Researcher: The target is PqqD, coenzyme PQQ synthesis protein D, from Ketogulonicigenium.
Target sequence: MASLTITEDLPLRLHRQVRLRWDKARGLWLLLAPEKILVPDETCVAVLQELDGGPLAGAIDRLAAKYNAPRDVIAADVIDVLQDLANRGYLLSEEPARHG
Starting minibinder sequence: MEELKKELKKIAAELIKELKLSREGAIALQIMAEEVEDEEVAKLIKKALKKLKNDKKGVERLAFNFVYYKDYYESPEEALKAIKKKAEEVLKAQ

The predicted pose of the binder on its target:
């Protein structure tokens, strides 16, 4: 099945059925969906917390400012993280994937 | 209840090793054993896990459902109802 290709113009949010949960007992974050779980790292969590359904470029700008880091470095890292999550079905864009 | 949860934690540890659960599946199964709060539901979960003893995907799915519904519902009663239903579906399946 084809997945989203992550670009800065893409409106992105966490899927409505997906939730972030802090697991205190194990000291880690969980990315919850009805029938699957991921263990995201700190960087992934920071990225996900910036997704608001608007274009990804806005989230990248905010992250670059927050970490006082070169935007091109932030953009590359963010796109890599989000492409992996998109391939796993954790993200939603307002434009549905094309059917074959 | 404490002894049932201890038993569930032991069953979870055995299934993690025997079925070679994913990292995520292992975490979810541990959380289920730690956080089940109702004795009736805990007994149903125990029965469901025994039925699923050779079914890695079934064990992981049940555990993922538990963690999700426990977090999703504000009402503990609704969470338990949803979790109970999932355990019962496992027990009724061929």
């Amino acid at each position: 099945m084809a997945s989203l290709t992550i670009t800065e113009d893409l409106p992105l949010r966490l899927h409505r059925q997906v939730r972030l949960r802090w697991d205190k007992a194990r000291g880690l974050w969980l990315l919850l969906a009805p029938e699957k779980i991921l263990v995201p790292d700190e960087t992934c969590v920071a990225v996900l917390q910036e997704l608001d359904g608007g274009p990804l470029a806005g989230a990248i700008d905010r992250l670059a400012a927050k970490y006082n880091a070169p935007r091109d470095v932030i953009a590359a890292d963010v796109i890599d993280v989000l492409q992996d999550l998109a391939n796993r079905g954790y993200l939603l864009s307002e434009e549905p994937a094309r059917h074959g | 209840m404490e002894e049932l949860k201890k038993e569930l934690k032991k069953i979870a540890a055995e299934l993690i090793k025997e079925l070679k659960l994913s990292r995520e599946g292992a975490i979810a199964l541990q959380i289920m054993a730690e956080e089940v709060e109702d004795e009736e539901v805990a007994k149903l979960i125990k029965k469901a896990l025994k039925k699923l003893k050779n079914d890695k995907k079934g064990v992981e799915r049940l555990a993922f459902n538990f963690v999700y519904y426990k977090d999703y519902y504000e009402s503990p009663e609704e969470a338990l109802k949803a979790i109970k239903k999932k355990a019962e579906e496992v027990l009724k399946a061929q």

Modeller: Everything discussed here, complexes and outcomes alike, is computed; none of it comes from a binding assay.

Researcher: The first candidate carries Y68W in helix 4 of the binder. In the parent sequence, which for now is the starting one, the Y68 side chain hydrogen-bonds to the backbone of target Q17 and packs against target Q17, L32, A33 and P34. In short, what is the expected effect of this change on binding?

Modeller: It is expected to enhance binding, so Y68W joins the parent sequence. W68 keeps the hydrogen bond and all four packing contacts, and binder D71 now also rests against target R19. A likely reason is that the larger aromatic ring covers more of this mostly nonpolar patch.

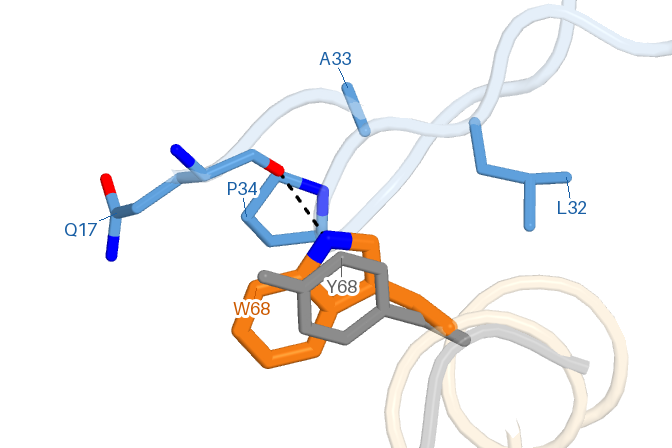
Y68W in close-up, with the old side chain gray, the new one orange, and target residues Q17, L32, A33 and P34 blue. These views use one predicted model apiece and draw its polar contacts as dashes; some don't hold up in repeat predictions, and the text doesn't count them.

Researcher: Next is V41A in helix 3, where V41 has no steady contact with the target. Give a verdict: tighter, looser or the same?

Modeller: The same, by prediction, and the parent sequence stays as it is. A41 has no steady target contact either. Trimming a side chain that lies away from the interface would plausibly change little.

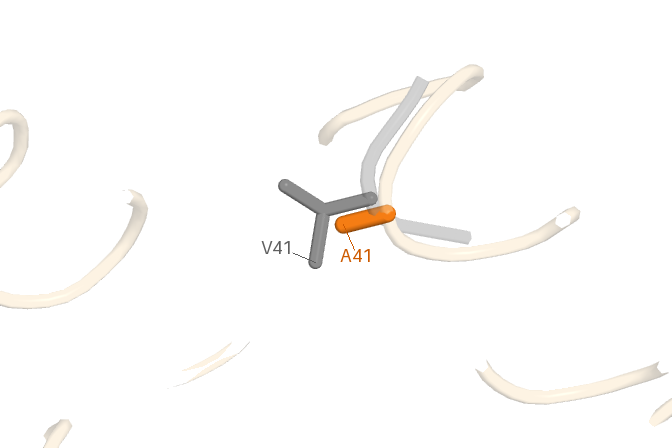
V41A in close-up, with no target residue near enough to be drawn.

Researcher: Now V67R, in helix 4. V67 packs on target L32 and I37. Does this change favour or disfavour complex formation with the target?

Modeller: The prediction is that complex formation is strongly disfavoured, and the change is dropped. R67 still touches L32 and I37, and binder D71 gains a salt bridge with target R21. Against that, binder E35 loses its own salt bridge with R21, and N65 loses its hydrogen bond to the backbone of target P34. A long, charged side chain probably suits this nonpolar spot poorly.

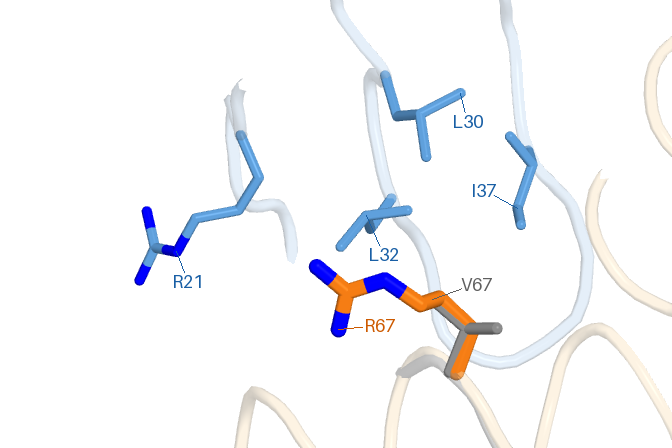
V67R in close-up, beside target residues R21, L30, L32 and I37.

Researcher: The next candidate has K50N in helix 3. K50 makes no steady contact with the target. Does the change leave the target bound more firmly than the parent sequence does?

Modeller: No, just as firmly, according to the prediction, so the parent sequence is unchanged. N50 makes no steady target contact, and the loss of a positive charge here seems not to matter to the interface.

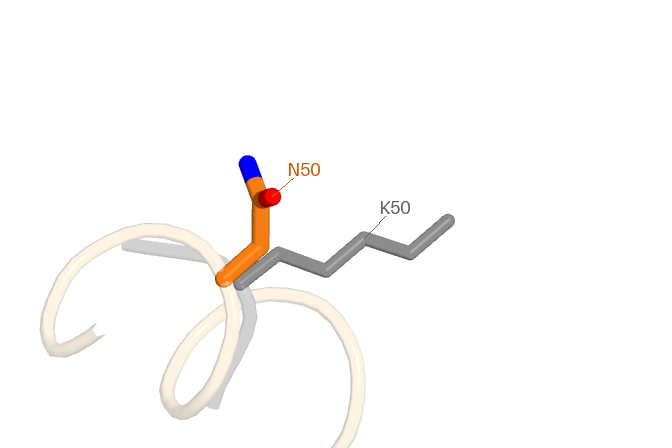
K50N in close-up, with no target residue near enough to be drawn.

Researcher: Consider I27A in helix 2. I27 packs on target R26, L28 and L30. Would this candidate bind the target better or worse than the parent sequence?

Modeller: Worse, by prediction, and I27 stays. A27 only grazes R26 and no longer reaches the two leucines. Binder Q30 and I31 pick up contacts with target R26 and D23, but these do not appear to compensate. The likely cost is lost nonpolar contact.

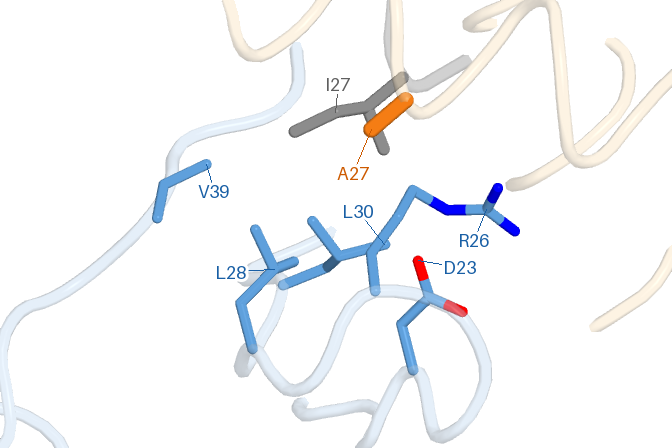
I27A in close-up, beside target residues D23, R26, L28, L30 and V39.

Researcher: This candidate makes two changes in helix 4, F64L and D71F. F64 packs on target E35, K36 and I37, while D71 packs on target R19 and L32. What is the expected effect on binding?

Modeller: The pair is expected to diminish binding, and neither change is kept. L64 touches the same three residues as before. F71 packs on target R21 and L32, but the salt bridge from binder E35 to R21 and the hydrogen bond from N65 to the backbone of P34 both disappear. Losing a negative charge beside target arginines may contribute, though this candidate cannot separate the two changes.

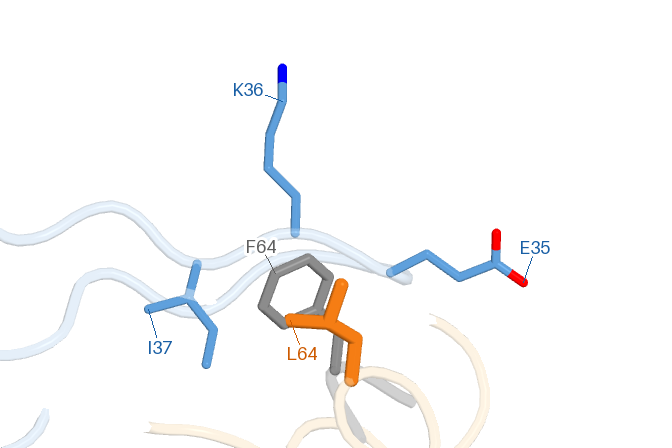
F64L in close-up, beside target residues E35, K36 and I37.

Researcher: What about R61K, also in helix 4? R61 packs on target E35. Tighter, looser or the same?

Modeller: The same, by prediction; R61 remains in the parent sequence. K61 packs on E35 and forms a salt bridge with it. Both side chains are long and positively charged, which probably explains why the swap is tolerated.

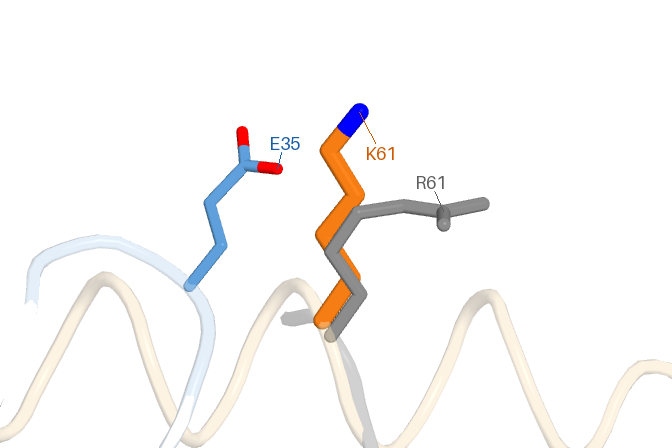
R61K in close-up, beside target residue E35.

Researcher: Further along helix 4, the next change is Y72E. Y72 lies at the edge of the interface, with only slight contact with target R16 and R19. Is complex formation favoured or disfavoured?

Modeller: Disfavoured, the prediction says, so Y72 stays. E72 makes only a slight contact with R19, and binder D71 no longer packs there. A negative charge near arginines might look attractive, but no salt bridge appears, and losing the aromatic ring may be what costs.

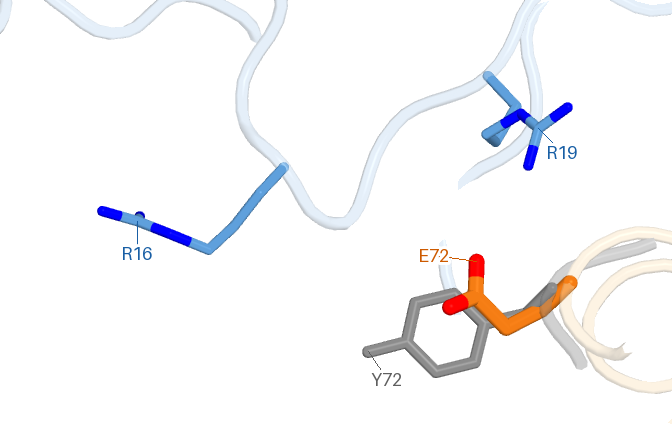
Y72E in close-up, beside target residues R16 and R19.

Researcher: Back to position 67, this time with V67F. V67 packs on target L32 and I37 in the parent sequence. Does phenylalanine leave the target bound more firmly?

Modeller: No, far less firmly, by prediction, and valine is retained. F67 actually touches more of the target: R21, L30, L32 and I37. Elsewhere, N65 loses its hydrogen bond to the backbone of P34, and D71 its contact with R19. Arginine also fares badly here, so side-chain size may be the shared problem.

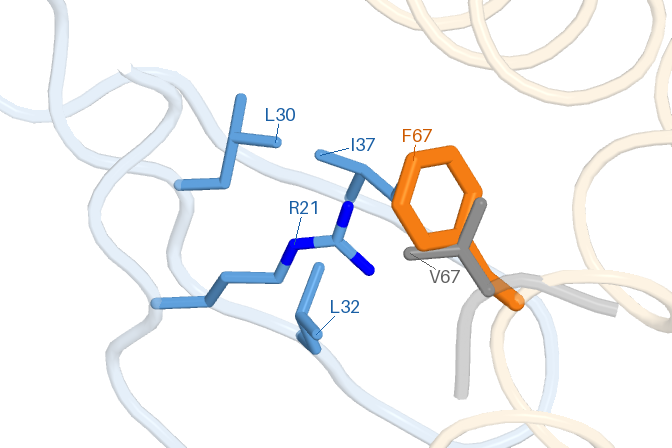
V67F in close-up, beside target residues R21, L30, L32 and I37.

Researcher: In helix 2, the next candidate has A28E. A28 makes only a slight contact with target I37. Would it bind better or worse than the parent sequence?

Modeller: Worse, by prediction, and A28 is kept. E28 packs on I37, but V67 loses its contact with that same residue, N65 loses its hydrogen bond to P34, and D71 its contact with R19. A bulkier, charged side chain is probably a poor match for nonpolar I37.

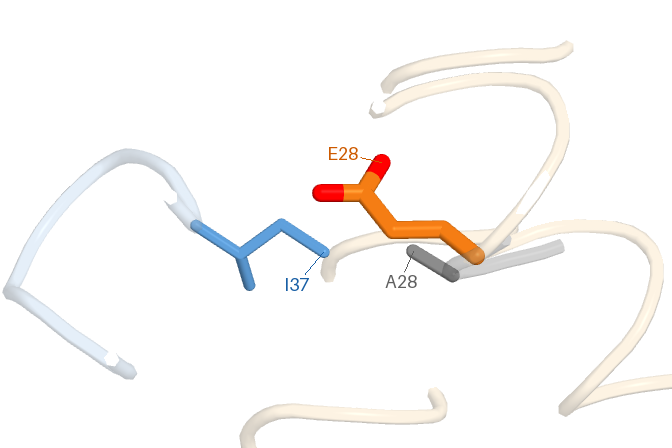
A28E in close-up, beside target residue I37.

Researcher: Position 72 again, now as Y72Q. Y72 makes its slight contact with target R16 and R19. What is the expected effect on binding?

Modeller: It is expected to diminish binding, so tyrosine remains. Q72 has no steady contact with the target, and D71 again loses R19. Glutamine is neutral where glutamate is charged, yet both do worse, which fits a preference for the aromatic ring.

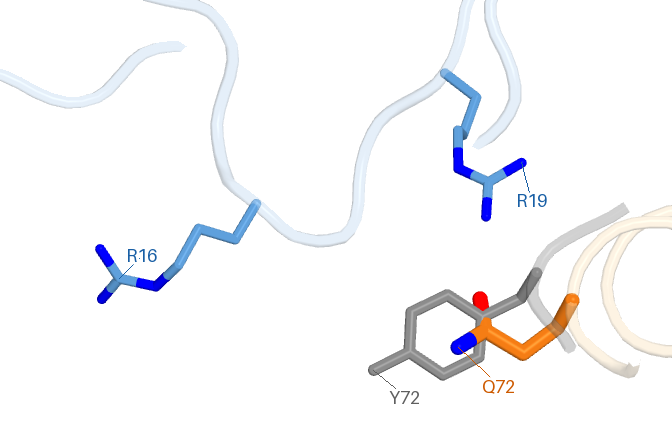
Y72Q in close-up, beside target residues R16 and R19.

Researcher: Next comes D71M, on its own, in helix 4. D71 packs on target R19 and L32. Tighter, looser or the same?

Modeller: Looser, by prediction; D71 stays. M71 touches R19, R21 and L32, one residue more than aspartate does. The likely loss is the negative charge, which suits a place next to two arginines.

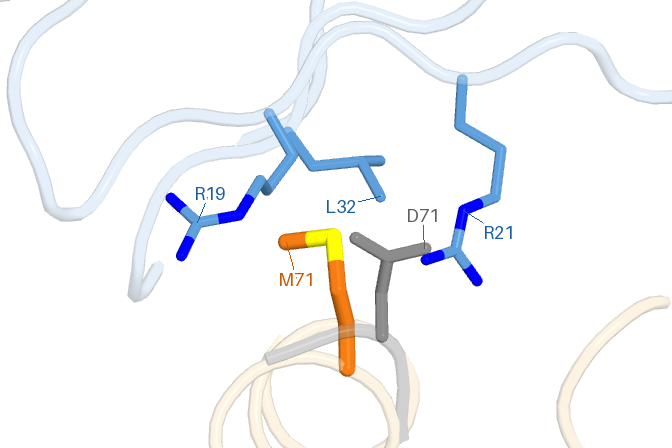
D71M in close-up, beside target residues R19, R21 and L32.

Researcher: Now W68M. In the parent sequence, W68 hydrogen-bonds to the backbone of target Q17 and packs on Q17, L32, A33 and P34. Does the change favour or disfavour complex formation?

Modeller: The prediction is disfavoured, and tryptophan is retained. M68 holds on to L32 and A33 but loses Q17, P34 and the hydrogen bond. N65 also loses its hydrogen bond to P34. Methionine is nonpolar but has neither the aromatic ring nor a hydrogen-bonding group to replace tryptophan's.

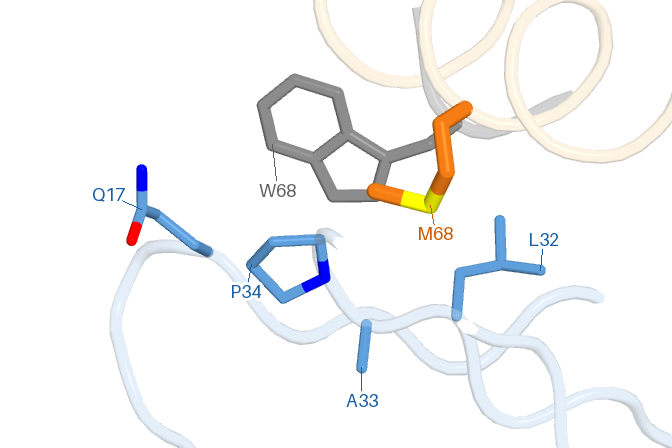
W68M in close-up, beside target residues Q17, L32, A33 and P34.

Researcher: This candidate has two helix 2 changes, E24I and E34D. E24 packs on target I37, and E34 forms a salt bridge with target R26. Is the target bound more firmly?

Modeller: No, far less firmly, by prediction, and both changes are dropped. I24 packs on I37 and V39, and D34 keeps the salt bridge. The losses are elsewhere: N65's hydrogen bond to P34 and D71's contact with R19. The direct contacts do not explain so large a drop, and the two changes cannot be told apart.

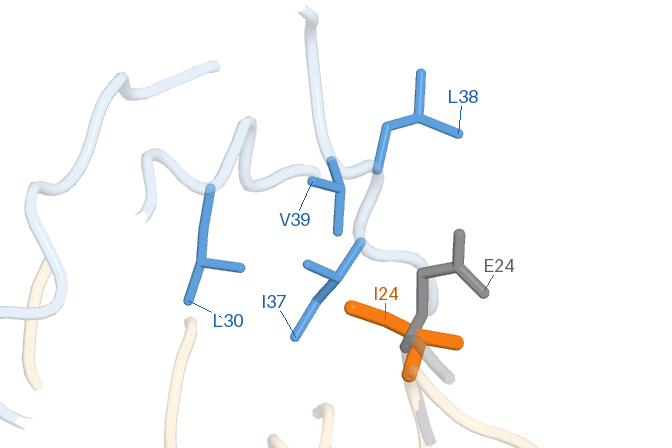
E24I in close-up, beside target residues L30, I37, L38 and V39.

Researcher: The next change is Y69A in helix 4. Y69 has no steady contact with the target. Would this candidate bind better or worse than the parent sequence?

Modeller: Better, by prediction, so Y69A is carried forward. A69 does not touch the target steadily either. Nearby, Y72 now packs on target Q17 and K86, in helix 5, forms a salt bridge with target E35, while W68 loses its packing on Q17. Those shifts may help, but the contacts at position 69 itself offer no explanation.

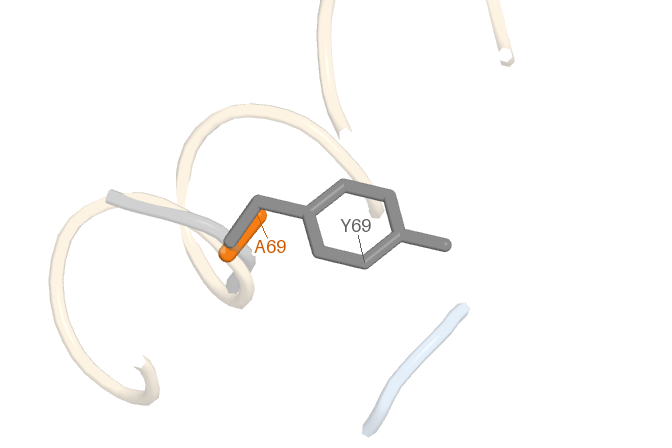
Y69A in close-up, with no target residue near enough to be drawn.

Researcher: Now E35R in helix 2 together with F64A in helix 4. Binder E35 forms a salt bridge with target R21, and F64 packs on target E35, K36 and I37. What is the expected effect?

Modeller: Together they are expected to enhance binding, and both enter the parent sequence. R35 swaps the old salt bridge for one with target D23, a sensible pairing of opposite charges. A64 still touches E35, K36 and I37. A28 gains packing on I37, and E24 on V39, although I27 loses L28 and L30. How much each change contributes is unknown.

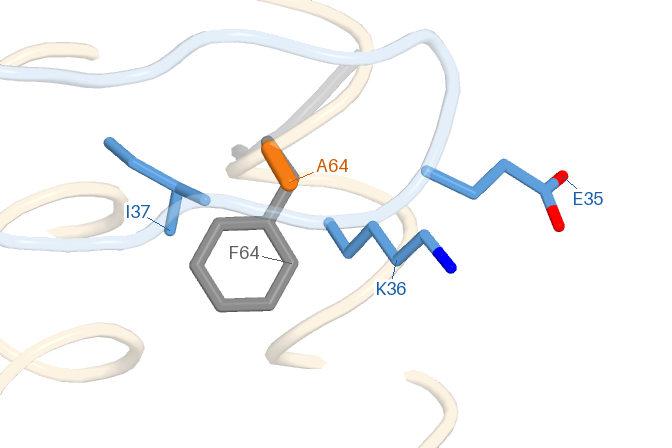
F64A in close-up, beside target residues E35, K36 and I37.

Researcher: With those in place, consider E34S in helix 2. E34 forms a salt bridge with target R26. Tighter, looser or the same?

Modeller: The same, by prediction, and the parent sequence keeps E34. S34 has no steady target contact, and the salt bridge between R35 and target D23 is lost as well. The E34 salt bridge therefore seems to add little, perhaps because such surface charge pairs are partly offset by the loss of water around them.

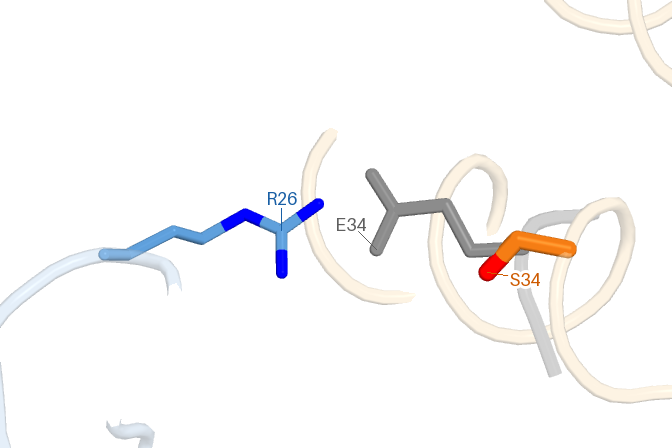
E34S in close-up, beside target residue R26.

Researcher: Position 24 returns with E24Y. E24 now packs on target I37, L38 and V39. Is complex formation favoured or disfavoured?

Modeller: Disfavoured, by prediction, so glutamate stays. Y24 packs on the same three residues, so the contacts do not explain the result.

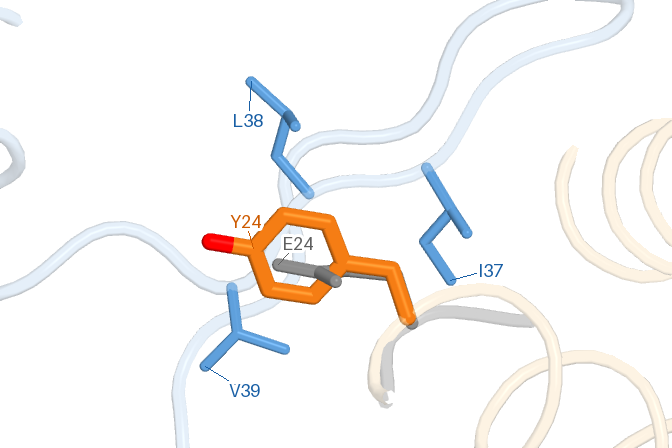
E24Y in close-up, beside target residues I37, L38 and V39.

Researcher: And D71E, in helix 4? D71 packs on target R21 and L32 and forms a salt bridge with R21. Does glutamate leave the target bound more firmly?

Modeller: No, just as firmly, by prediction, and D71 is retained. E71 keeps both packing contacts and the salt bridge. The negative charge is the same, which probably matters more than the slightly longer side chain.

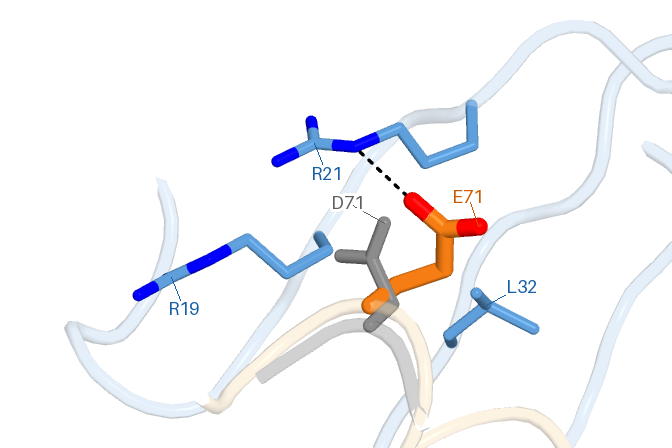
D71E in close-up, beside target residues R19, R21 and L32.

Researcher: Which sequence is the overall best, then?

Modeller: The one combining Y68W, Y69A, E35R and F64A, which is predicted to bind far better than the starting sequence.
Final minibinder sequence: MEELKKELKKIAAELIKELKLSREGAIALQIMAERVEDEEVAKLIKKALKKLKNDKKGVERLAANFVWAKDYYESPEEALKAIKKKAEEVLKAQ

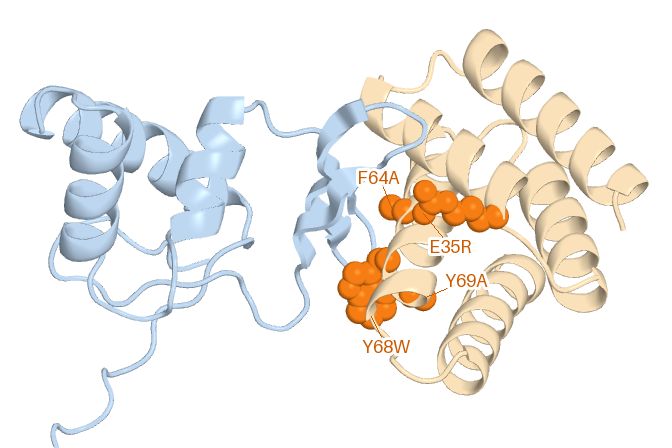
The whole final complex, with the target pale blue, the binder pale orange, and side chains that differ from the start shown as orange spheres.

Researcher: What does this target want from a binder?

Modeller: The predictions favour a binder whose helix 4 carries most of the interface, with helix 2 beside it. At position 68 they favour a large aromatic residue over target L32, A33 and P34: tryptophan beats tyrosine, and methionine falls short. Position 72 also appears to want its aromatic ring. Position 71 favours a negative charge near target R19 and R21; aspartate and glutamate do equally well, while methionine does worse. Position 61 accepts either long, positive side chain near target E35.

Position 67 is best left as valine, since both larger replacements tried there are predicted to be much worse. In helix 2, A28 is better small than as glutamate, and I27 is better than alanine, at least in the background where it was tried. Glutamate at 24 outdoes tyrosine, for reasons the contacts do not show; isoleucine there was tried only alongside E34D.

Some lessons stay tentative. Arginine at 35, facing target D23, and alanine at 64 are favoured only as a pair. The gain from alanine at 69 lacks a direct explanation. The salt bridge from position 34 to target R26 looks dispensable.

What to avoid is bulk at 67, charge against I37 at 28, and the loss of negative charge at 71. Nor is a longer list of contacts a safe guide: V67F and D71M both touch more of the target, and both are predicted to bind it less well.